Scientist: Which surface does this nanobody cover on its target, the ribonuclease P protein component from Zooshikella?

The target sequence is: MRQVFPKRFRLLTSADYRCVFDQCSIRVPHKFLLMLASPSKSEQSRLGVIVSKKIAKKAVQRNRIKRLFRESYRLTHNQLPALDIVILARPGLTELENEQIFGLLRQSWQRLNKRAATQKYL

The starting nanobody is: QVQLVESGGGLVQAGGSLRLSCAASGSILKNSDTGWYRQAPGKQRELVAAIFVFIPEYYADSVKGRFTLSRDNAKNTVYLQMNSLKPEDTAVYYCNVILSEEYWGQGTQVTVSS

The two are predicted to dock like this:
Amino acid sequence: MRQVFPKRFRLLTSADYRCVFDQCSIRVPHKFLLMLASPSKSEQSRLGVIVSKKIAKKAVQRNRIKRLFRESYRLTHNQLPALDIVILARPGLTELENEQIFGLLRQSWQRLNKRAATQKYL
Amino acid sequence: QVQLVESGGGLVQAGGSLRLSCAASGSILKNSDTGWYRQAPGKQRELVAAIFVFIPEYYADSVKGRFTLSRDNAKNTVYLQMNSLKPEDTAVYYCNVILSEEYWGQGTQVTVSS
């Protein structure tokens, strides 16, 4: 089976994540998740995801959330500016239904695009 | 209605120490992402250290081993202990709290002389 989320769209190293944290010029807050973004070195966006054991004790729940984050990104990434993006899960996210999570991700992508457009360097 | 008040900045010689404080209104730090950013003249604001909910504390590589975050829940206050200060640490330091919205303090100046 071909990989749905190929390496060219992923933050791969701890250094990749640190760069986003160090330079997070765009922040999109939400009660249940946080998006941080910084300019990408390439022509396309990349995604990193963080779902800690304290957010979801069971691996199946962490993998469910990661899958939803990655699927939402896959459906949207052609419409995103060239940003390196980290999504962090926050308390309460796992209590939502998949459709609710996908809805809030769509809203967050829209806010990311709006904030990126208001920075004249993107 | 989160209000953030930073204190503890000032002038210090290289190798010295300072402790920054950020007092937040209400009992909100437990469930928030909190951190310290800094901005030197002519440079972009950068994240120095953060407590993200339910993940390990973050420290920028330039401050690891020298700076320590701590939190006093009784006082609803976050601290940044800054040791072995260098001239490169000179900046305005800002407290940041992220809940459903993002909040910033007014900033406190840290100046490290050589």

Colleague: It covers a hydrophobic patch formed by strands and a neighbouring helix, with several arginines around the rim. The structures and binding outcomes are all computed, with nothing measured experimentally. Numbering runs sequentially along each chain, without an antibody scheme.

Scientist: The starting design is our reference until something beats it. How does F52H with L99S fare? In the binder, CDR2's Phe52 rests against target Phe21, Leu34, Leu36 and Leu88, while the backbone of CDR3's Leu99 hydrogen-bonds to target Arg90.

Colleague: The pair is predicted to bind worse, and no reliable pose emerges. Polar histidine probably suits that greasy patch poorly, though either substitution could be responsible.

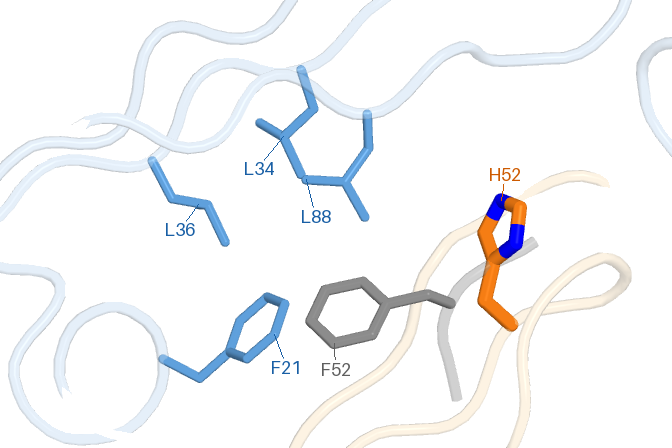
F52H is overlaid on the earlier pose near target Phe21, Leu34, Leu36 and Leu88, with the old side chain gray, the new one orange and target residues blue. Here and below, any dashes link polar atoms that lie close in one sampled model; the text follows the consensus of the predictions, so the two can differ.

Scientist: What about D33Q with Y58D? Binder Asp33, in CDR1, forms a salt bridge with target Arg90. Tyr58, in CDR2, lies against target Arg18 and Phe21 and hydrogen-bonds to Asp22.

Colleague: Predicted binding is worse, with the placement uncertain. Glutamine gives up the charge facing Arg90, and aspartate removes an aromatic surface and may repel Asp22.

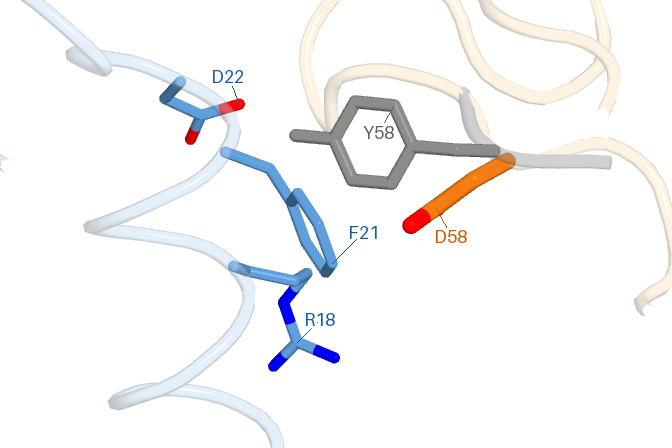
Y58D is overlaid on the earlier pose beside target Arg18, Phe21 and Asp22.

Scientist: And I98T alone? CDR3's Ile98 touches target Pro29 and Leu34, and its backbone hydrogen-bonds to Arg90.

Colleague: It is predicted to bind worse. Its contacts are unclear, but threonine keeps isoleucine's branching while being smaller and polar, which suggests that hydrophobic bulk matters here.

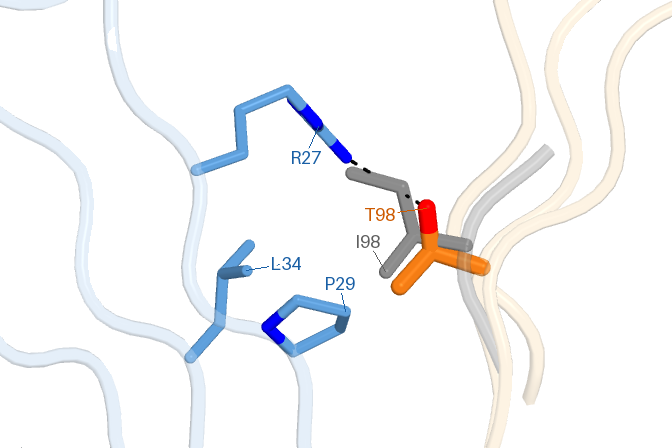
I98T is shown with target Arg27, Pro29 and Leu34.

Scientist: The next step pairs N31W with I55H. The backbone of CDR1's Asn31 hydrogen-bonds to target Arg90, and CDR2's Ile55 contacts target Leu88.

Colleague: Worse binding is predicted, without a dependable pose. Tryptophan may crowd the loop, or histidine may be too polar beside Leu88.

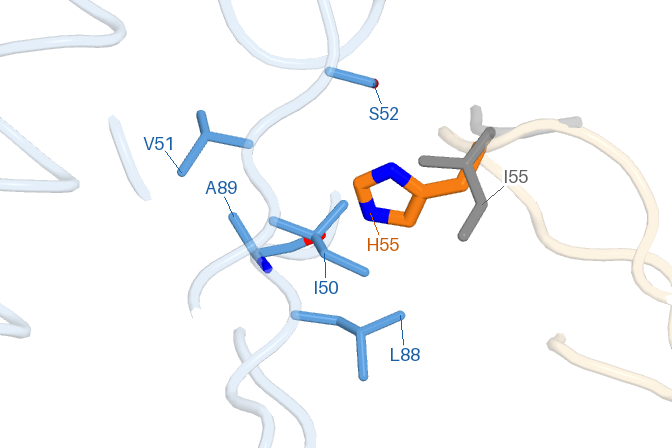
I55H is overlaid on the earlier pose near target Ile50, Ser52 and Leu88.

Scientist: Suppose N31T comes with S100R. Binder Asn31 has that backbone bond, while CDR3's Ser100 only grazes target Pro29, His30, Lys31 and Arg90.

Colleague: This variant is predicted to bind worse and has no settled placement. Adding arginine beside the target's positive charges is a plausible cause, though threonine may contribute.

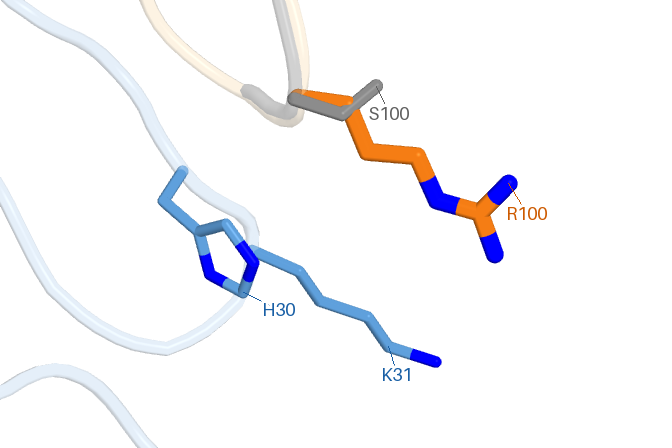
S100R is overlaid on the earlier pose beside target His30 and Lys31.

Scientist: What does I98M do, where the binder's isoleucine meets target Pro29 and Leu34?

Colleague: The prediction is worse binding, with no trustworthy contacts to inspect. Methionine is hydrophobic but longer and more flexible, so isoleucine's shape probably matters too.

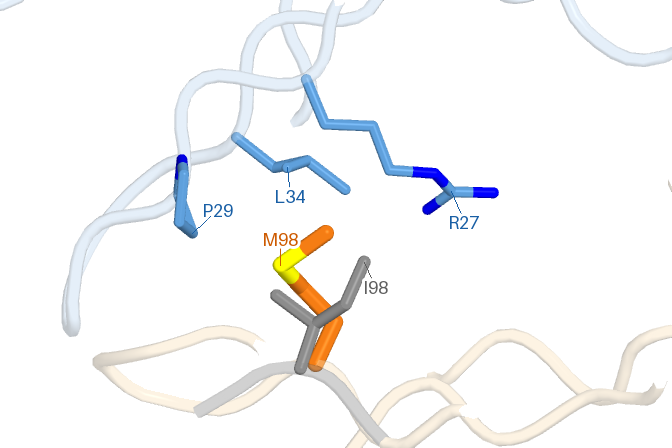
I98M appears with target Arg27, Pro29 and Leu34.

Scientist: How about F54L with L99R? CDR2's Phe54 leans on target Lys54, Ile55 and Pro91, and its backbone hydrogen-bonds to Ser52. Binder Leu99 has its backbone bond to target Arg90.

Colleague: Together they are predicted to bind worse, and the pose is unresolved. The new arginine might repel Arg90, but its effect cannot be separated from the leucine's.

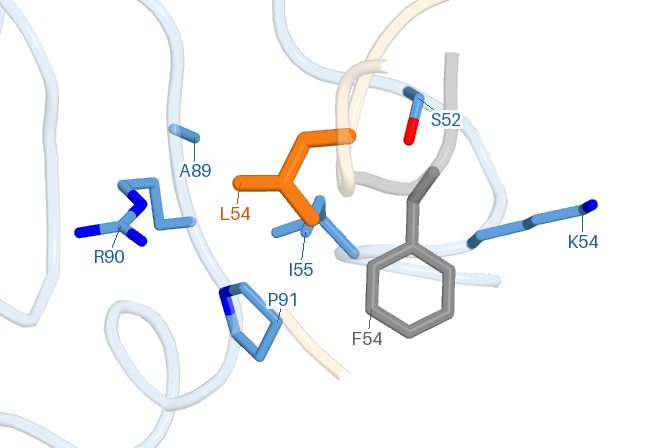
F54L is overlaid on the earlier pose near target Ser52, Lys54, Ile55 and Pro91.

Scientist: Take S32T with D33Y, both in CDR1. Ser32 brushes target Arg90, which Asp33 holds in a salt bridge.

Colleague: That step is predicted to bind worse. No firm pose supports an explanation, but losing the charge pair and adding a bulky ring could both hurt.

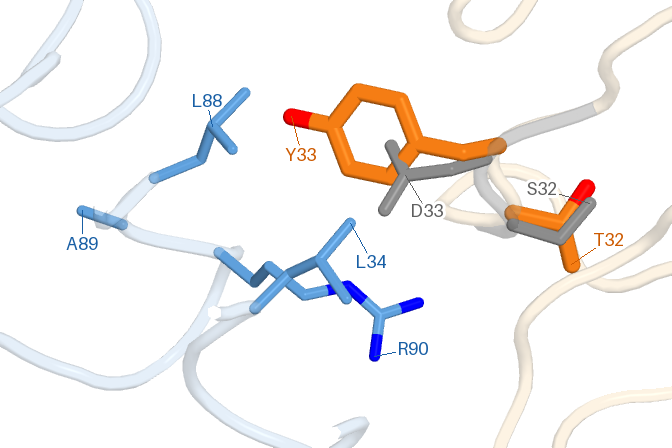
D33Y and S32T are overlaid on the earlier pose near target Leu34, Leu88 and Arg90.

Scientist: What happens with F54E and I55M? Binder Phe54 contacts target Ser52, Lys54, Ile55 and Pro91, and the binder's own Ile55 touches target Leu88.

Colleague: This design is predicted to bind better and becomes the reference. Binder Glu54 still touches target Lys54 and Ile55, but loses Pro91 and the Ser52 bond. Binder Met55 reaches target Ile50 as well as Leu88. Elsewhere in the binder, Tyr58 gains a hydrogen bond to the backbone of target Arg18, Ile98 meets target Arg27, and Asn31 loses its bond to target Arg90. The gain could come from methionine's reach or from replacing a large ring beside a partly polar loop.

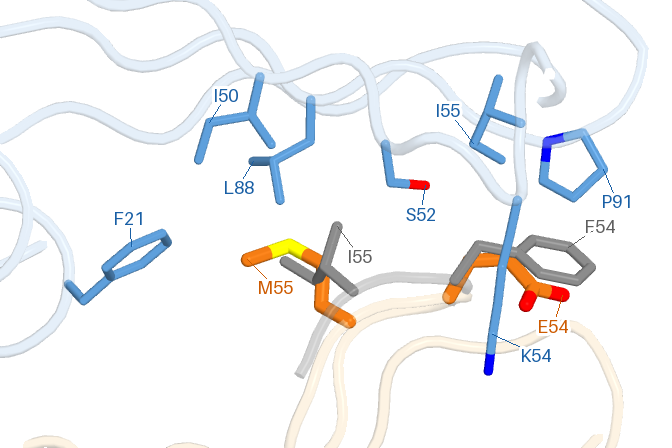
F54E and I55M are shown with target Ile50, Lys54, Ile55 and Leu88.

Scientist: From that reference, what does D33E do to the binder's salt bridge with target Arg90?

Colleague: The design is predicted to bind worse, although the bridge survives. Glu33 also touches target Leu34, and binder Asn31 regains its Arg90 bond, while binder Tyr58 loses its bond to target Arg18. The extra side-chain length may shift the fit.

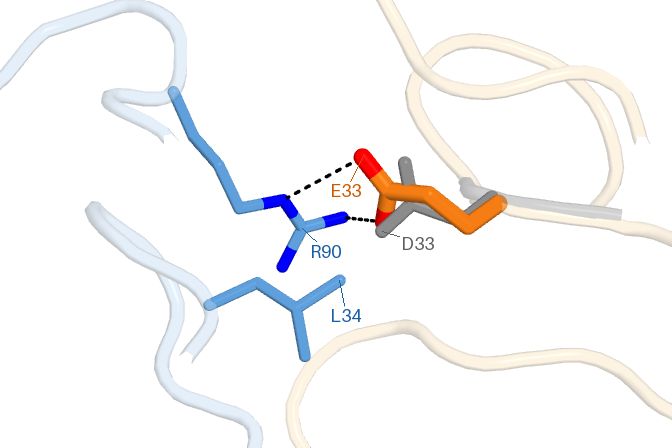
D33E is shown beside target Leu34 and Arg90.

Scientist: And N31Y with M55L? Binder Asn31 now has no steady contact, while Met55 lies against target Ile50 and Leu88.

Colleague: Predicted binding is far worse, with no reliable placement. Branched leucine may lack methionine's reach, or tyrosine may crowd CDR1.

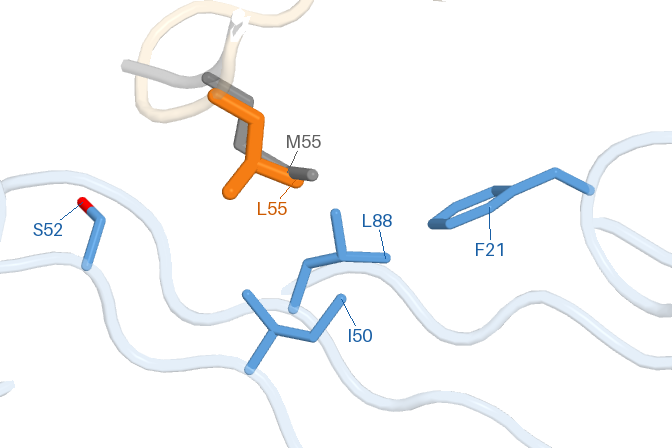
M55L is overlaid on the earlier pose near target Phe21, Ile50 and Leu88.

Scientist: Consider Y59W with I98Y. CDR2's Tyr59 makes no consistent contact. Binder Ile98 touches target Arg27, Pro29 and Leu34, with its backbone bonded to Arg90.

Colleague: These are predicted to bind much worse, and the pose is uncertain. Tyrosine may be too large for isoleucine's place, although tryptophan could also disturb CDR2.

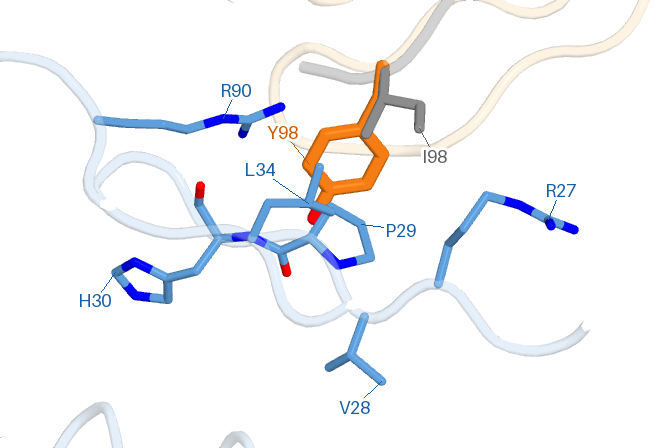
I98Y is overlaid on the earlier pose among target Arg27, Pro29, Leu34 and Arg90.

Scientist: What if D33N replaces the aspartate paired with target Arg90?

Colleague: Far worse binding is predicted, without a clear pose. Asparagine is nearly the same size but neutral, which points to the negative charge as important.

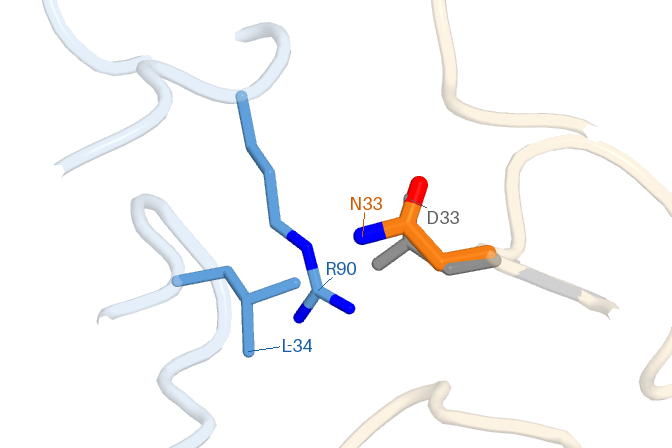
D33N is overlaid on the earlier pose beside target Leu34 and Arg90.

Scientist: And D33F, at the same salt bridge?

Colleague: It too is predicted to bind far worse, with its contacts unresolved. Any packing the ring might offer near target Leu34 apparently cannot replace the charge pair.

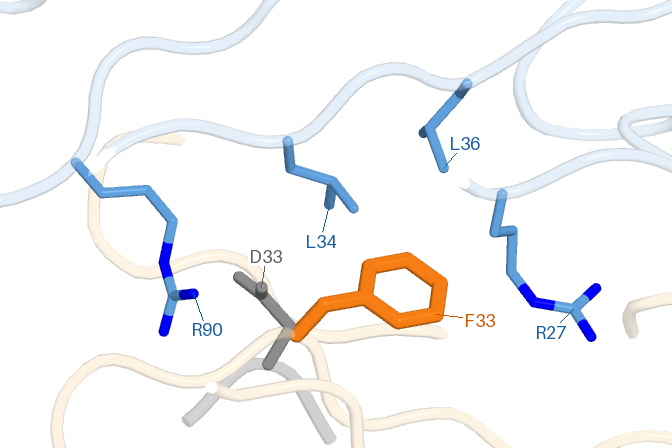
D33F appears with target Arg27, Leu34, Leu36 and Arg90.

Scientist: How does E54G fare? Binder Glu54 rests against target Lys54 and Ile55.

Colleague: It is predicted to bind far better, making it the new reference. Those side-chain contacts disappear, and the backbone hydrogen bond to target Ser52 returns. Phenylalanine had that bond too, so the bond is probably only part of the reason. Glycine's small size and backbone freedom may let CDR2 settle with less strain.

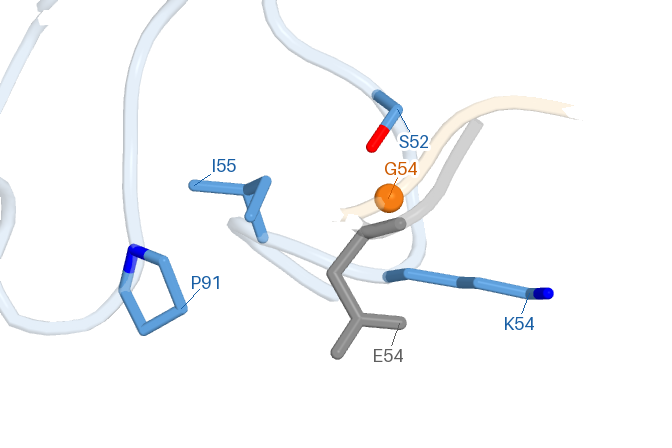
E54G is shown with target Ser52, Lys54, Ile55 and Pro91.

Scientist: Next comes D33S with L99V. Both binder residues hold target Arg90, Asp33 by its charge and Leu99 by its backbone.

Colleague: The prediction is worse binding. Both interactions go: Ser33 merely skims target Leu34, and Val99 skims target Pro29, His30 and Arg90. Binder Asn31 and Val53 pick up contacts with Arg90, but framework Leu47 loses its hold on target Phe21 and Asp22. Releasing the original links may let the whole nanobody shift.

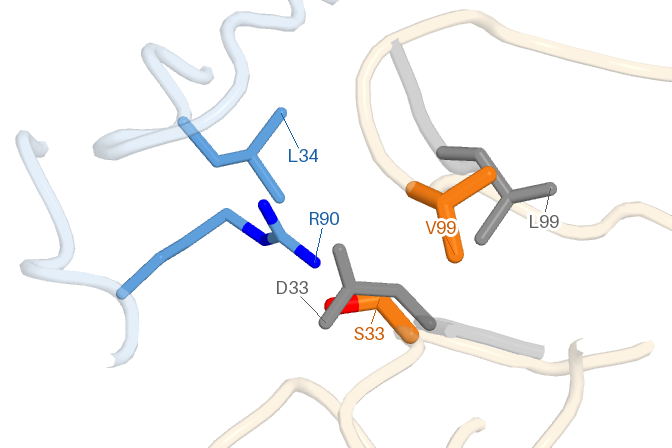
L99V and D33S are shown near target Leu34 and Arg90.

Scientist: What about G54Q, where the binder's glycine bonds through its backbone to target Ser52?

Colleague: That substitution is predicted to bind far worse. Yet Gln54 keeps the bond, adds hydrogen bonds to target Ile50, Ser52 and Ala89, and presses against target Ile55 and Leu88. Binder Leu47 loses its packing against target Asp22, but the contacts do not explain so large a drop. Fitting glutamine in may cost loop strain or the burial of a polar group.

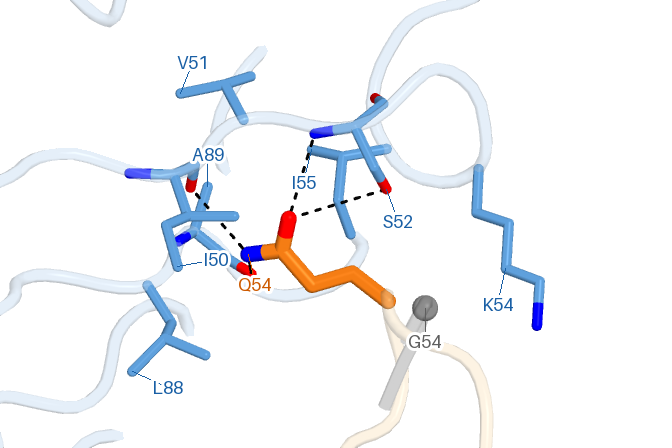
G54Q appears among target Ile50, Ser52, Ile55, Leu88 and Ala89.

Scientist: And I98V with L99G? Binder Ile98 touches target Arg27, Pro29 and Leu34, and both positions bond to target Arg90 through their backbones.

Colleague: Much worse binding is predicted. Both backbone bonds remain, but Val98 packs only against Pro29. Binder Tyr37 and Asn96 gain hydrogen bonds to target Arg27, while binder Glu102 stops packing against it. Lost hydrophobic contact or a floppier CDR3 could account for the result.

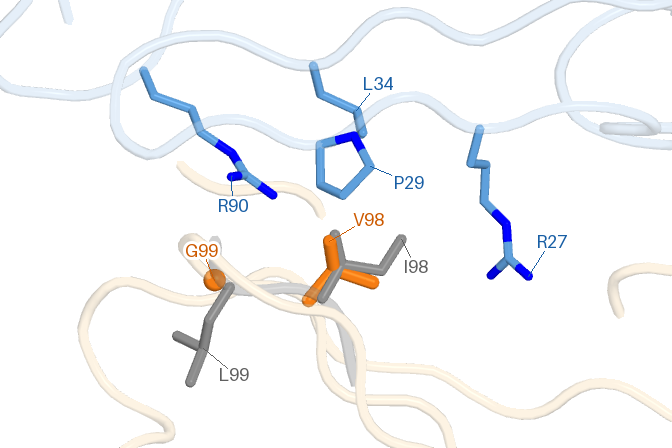
I98V and L99G are shown with target Arg27, Pro29, Leu34 and Arg90.

Scientist: What about N31G with E102D? Binder Asn31 has no stable contact, and CDR3's Glu102 lies against target Arg27 in a salt bridge.

Colleague: The pair is predicted to bind better and becomes the reference. Gly31 has no steady partner either, and Asp102 keeps the packing and the bridge. Binder Tyr37 and Asn96 gain hydrogen bonds to Arg27, and framework Arg45 meets target Cys24, while binder Tyr58 loses its bond to target Arg18. The shorter acid may seat Arg27 more snugly, or glycine may relax CDR1; this step cannot tell them apart.

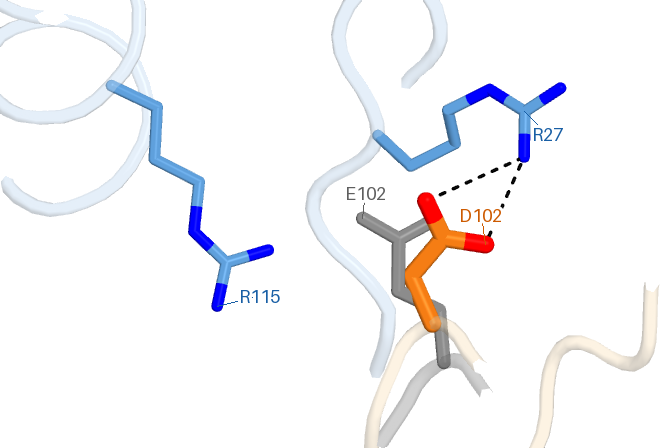
E102D is shown with target Arg27 and Arg115.

Scientist: Which design comes out best overall?

Colleague: That one, which is predicted to bind far better than the start and differs from it by N31G, F54G, I55M and E102D.

Its sequence is: QVQLVESGGGLVQAGGSLRLSCAASGSILKGSDTGWYRQAPGKQRELVAAIFVGMPEYYADSVKGRFTLSRDNAKNTVYLQMNSLKPEDTAVYYCNVILSEDYWGQGTQVTVSS

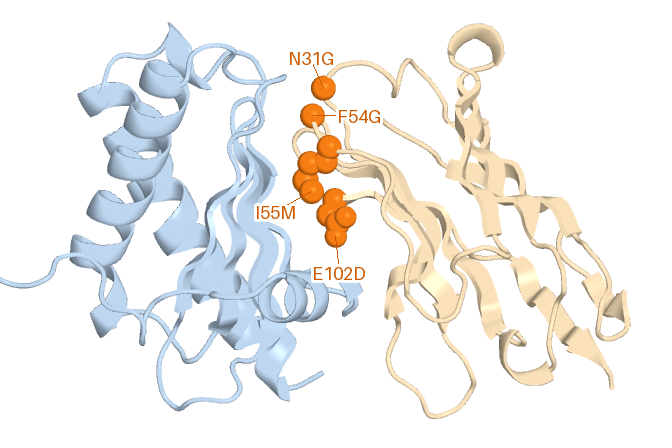
The whole final complex shows the target in pale blue and the binder in pale orange, with side chains changed from the start as orange spheres.

Scientist: So what does this target want from a binder?

Colleague: The predictions favor a hydrophobic centre with acids at its edge. In the centre, binder Phe52 covers target Phe21, Leu34, Leu36 and Leu88, binder Ile98 fits against target Pro29 and Leu34, and binder Met55 reaches target Ile50. The binder's Tyr58 and Leu47 hold the target helix at Phe21 and Asp22. At the edge, binder Asp33, Asp102 and Glu101 pair with target Arg90, Arg27 and Arg115, respectively.

The clearest preferences, from single substitutions, are a short acid at binder position 33, glycine at 54 and isoleucine at 98. Gly31, Met55 and Asp102 are supported only as members of pairs. The predictions argue against neutralizing or lengthening Asp33, reshaping Ile98, or filling position 54 just to add contacts. More tentatively, they disfavor polar residues on the hydrophobic patch and new arginines in CDR3 facing this positively charged rim.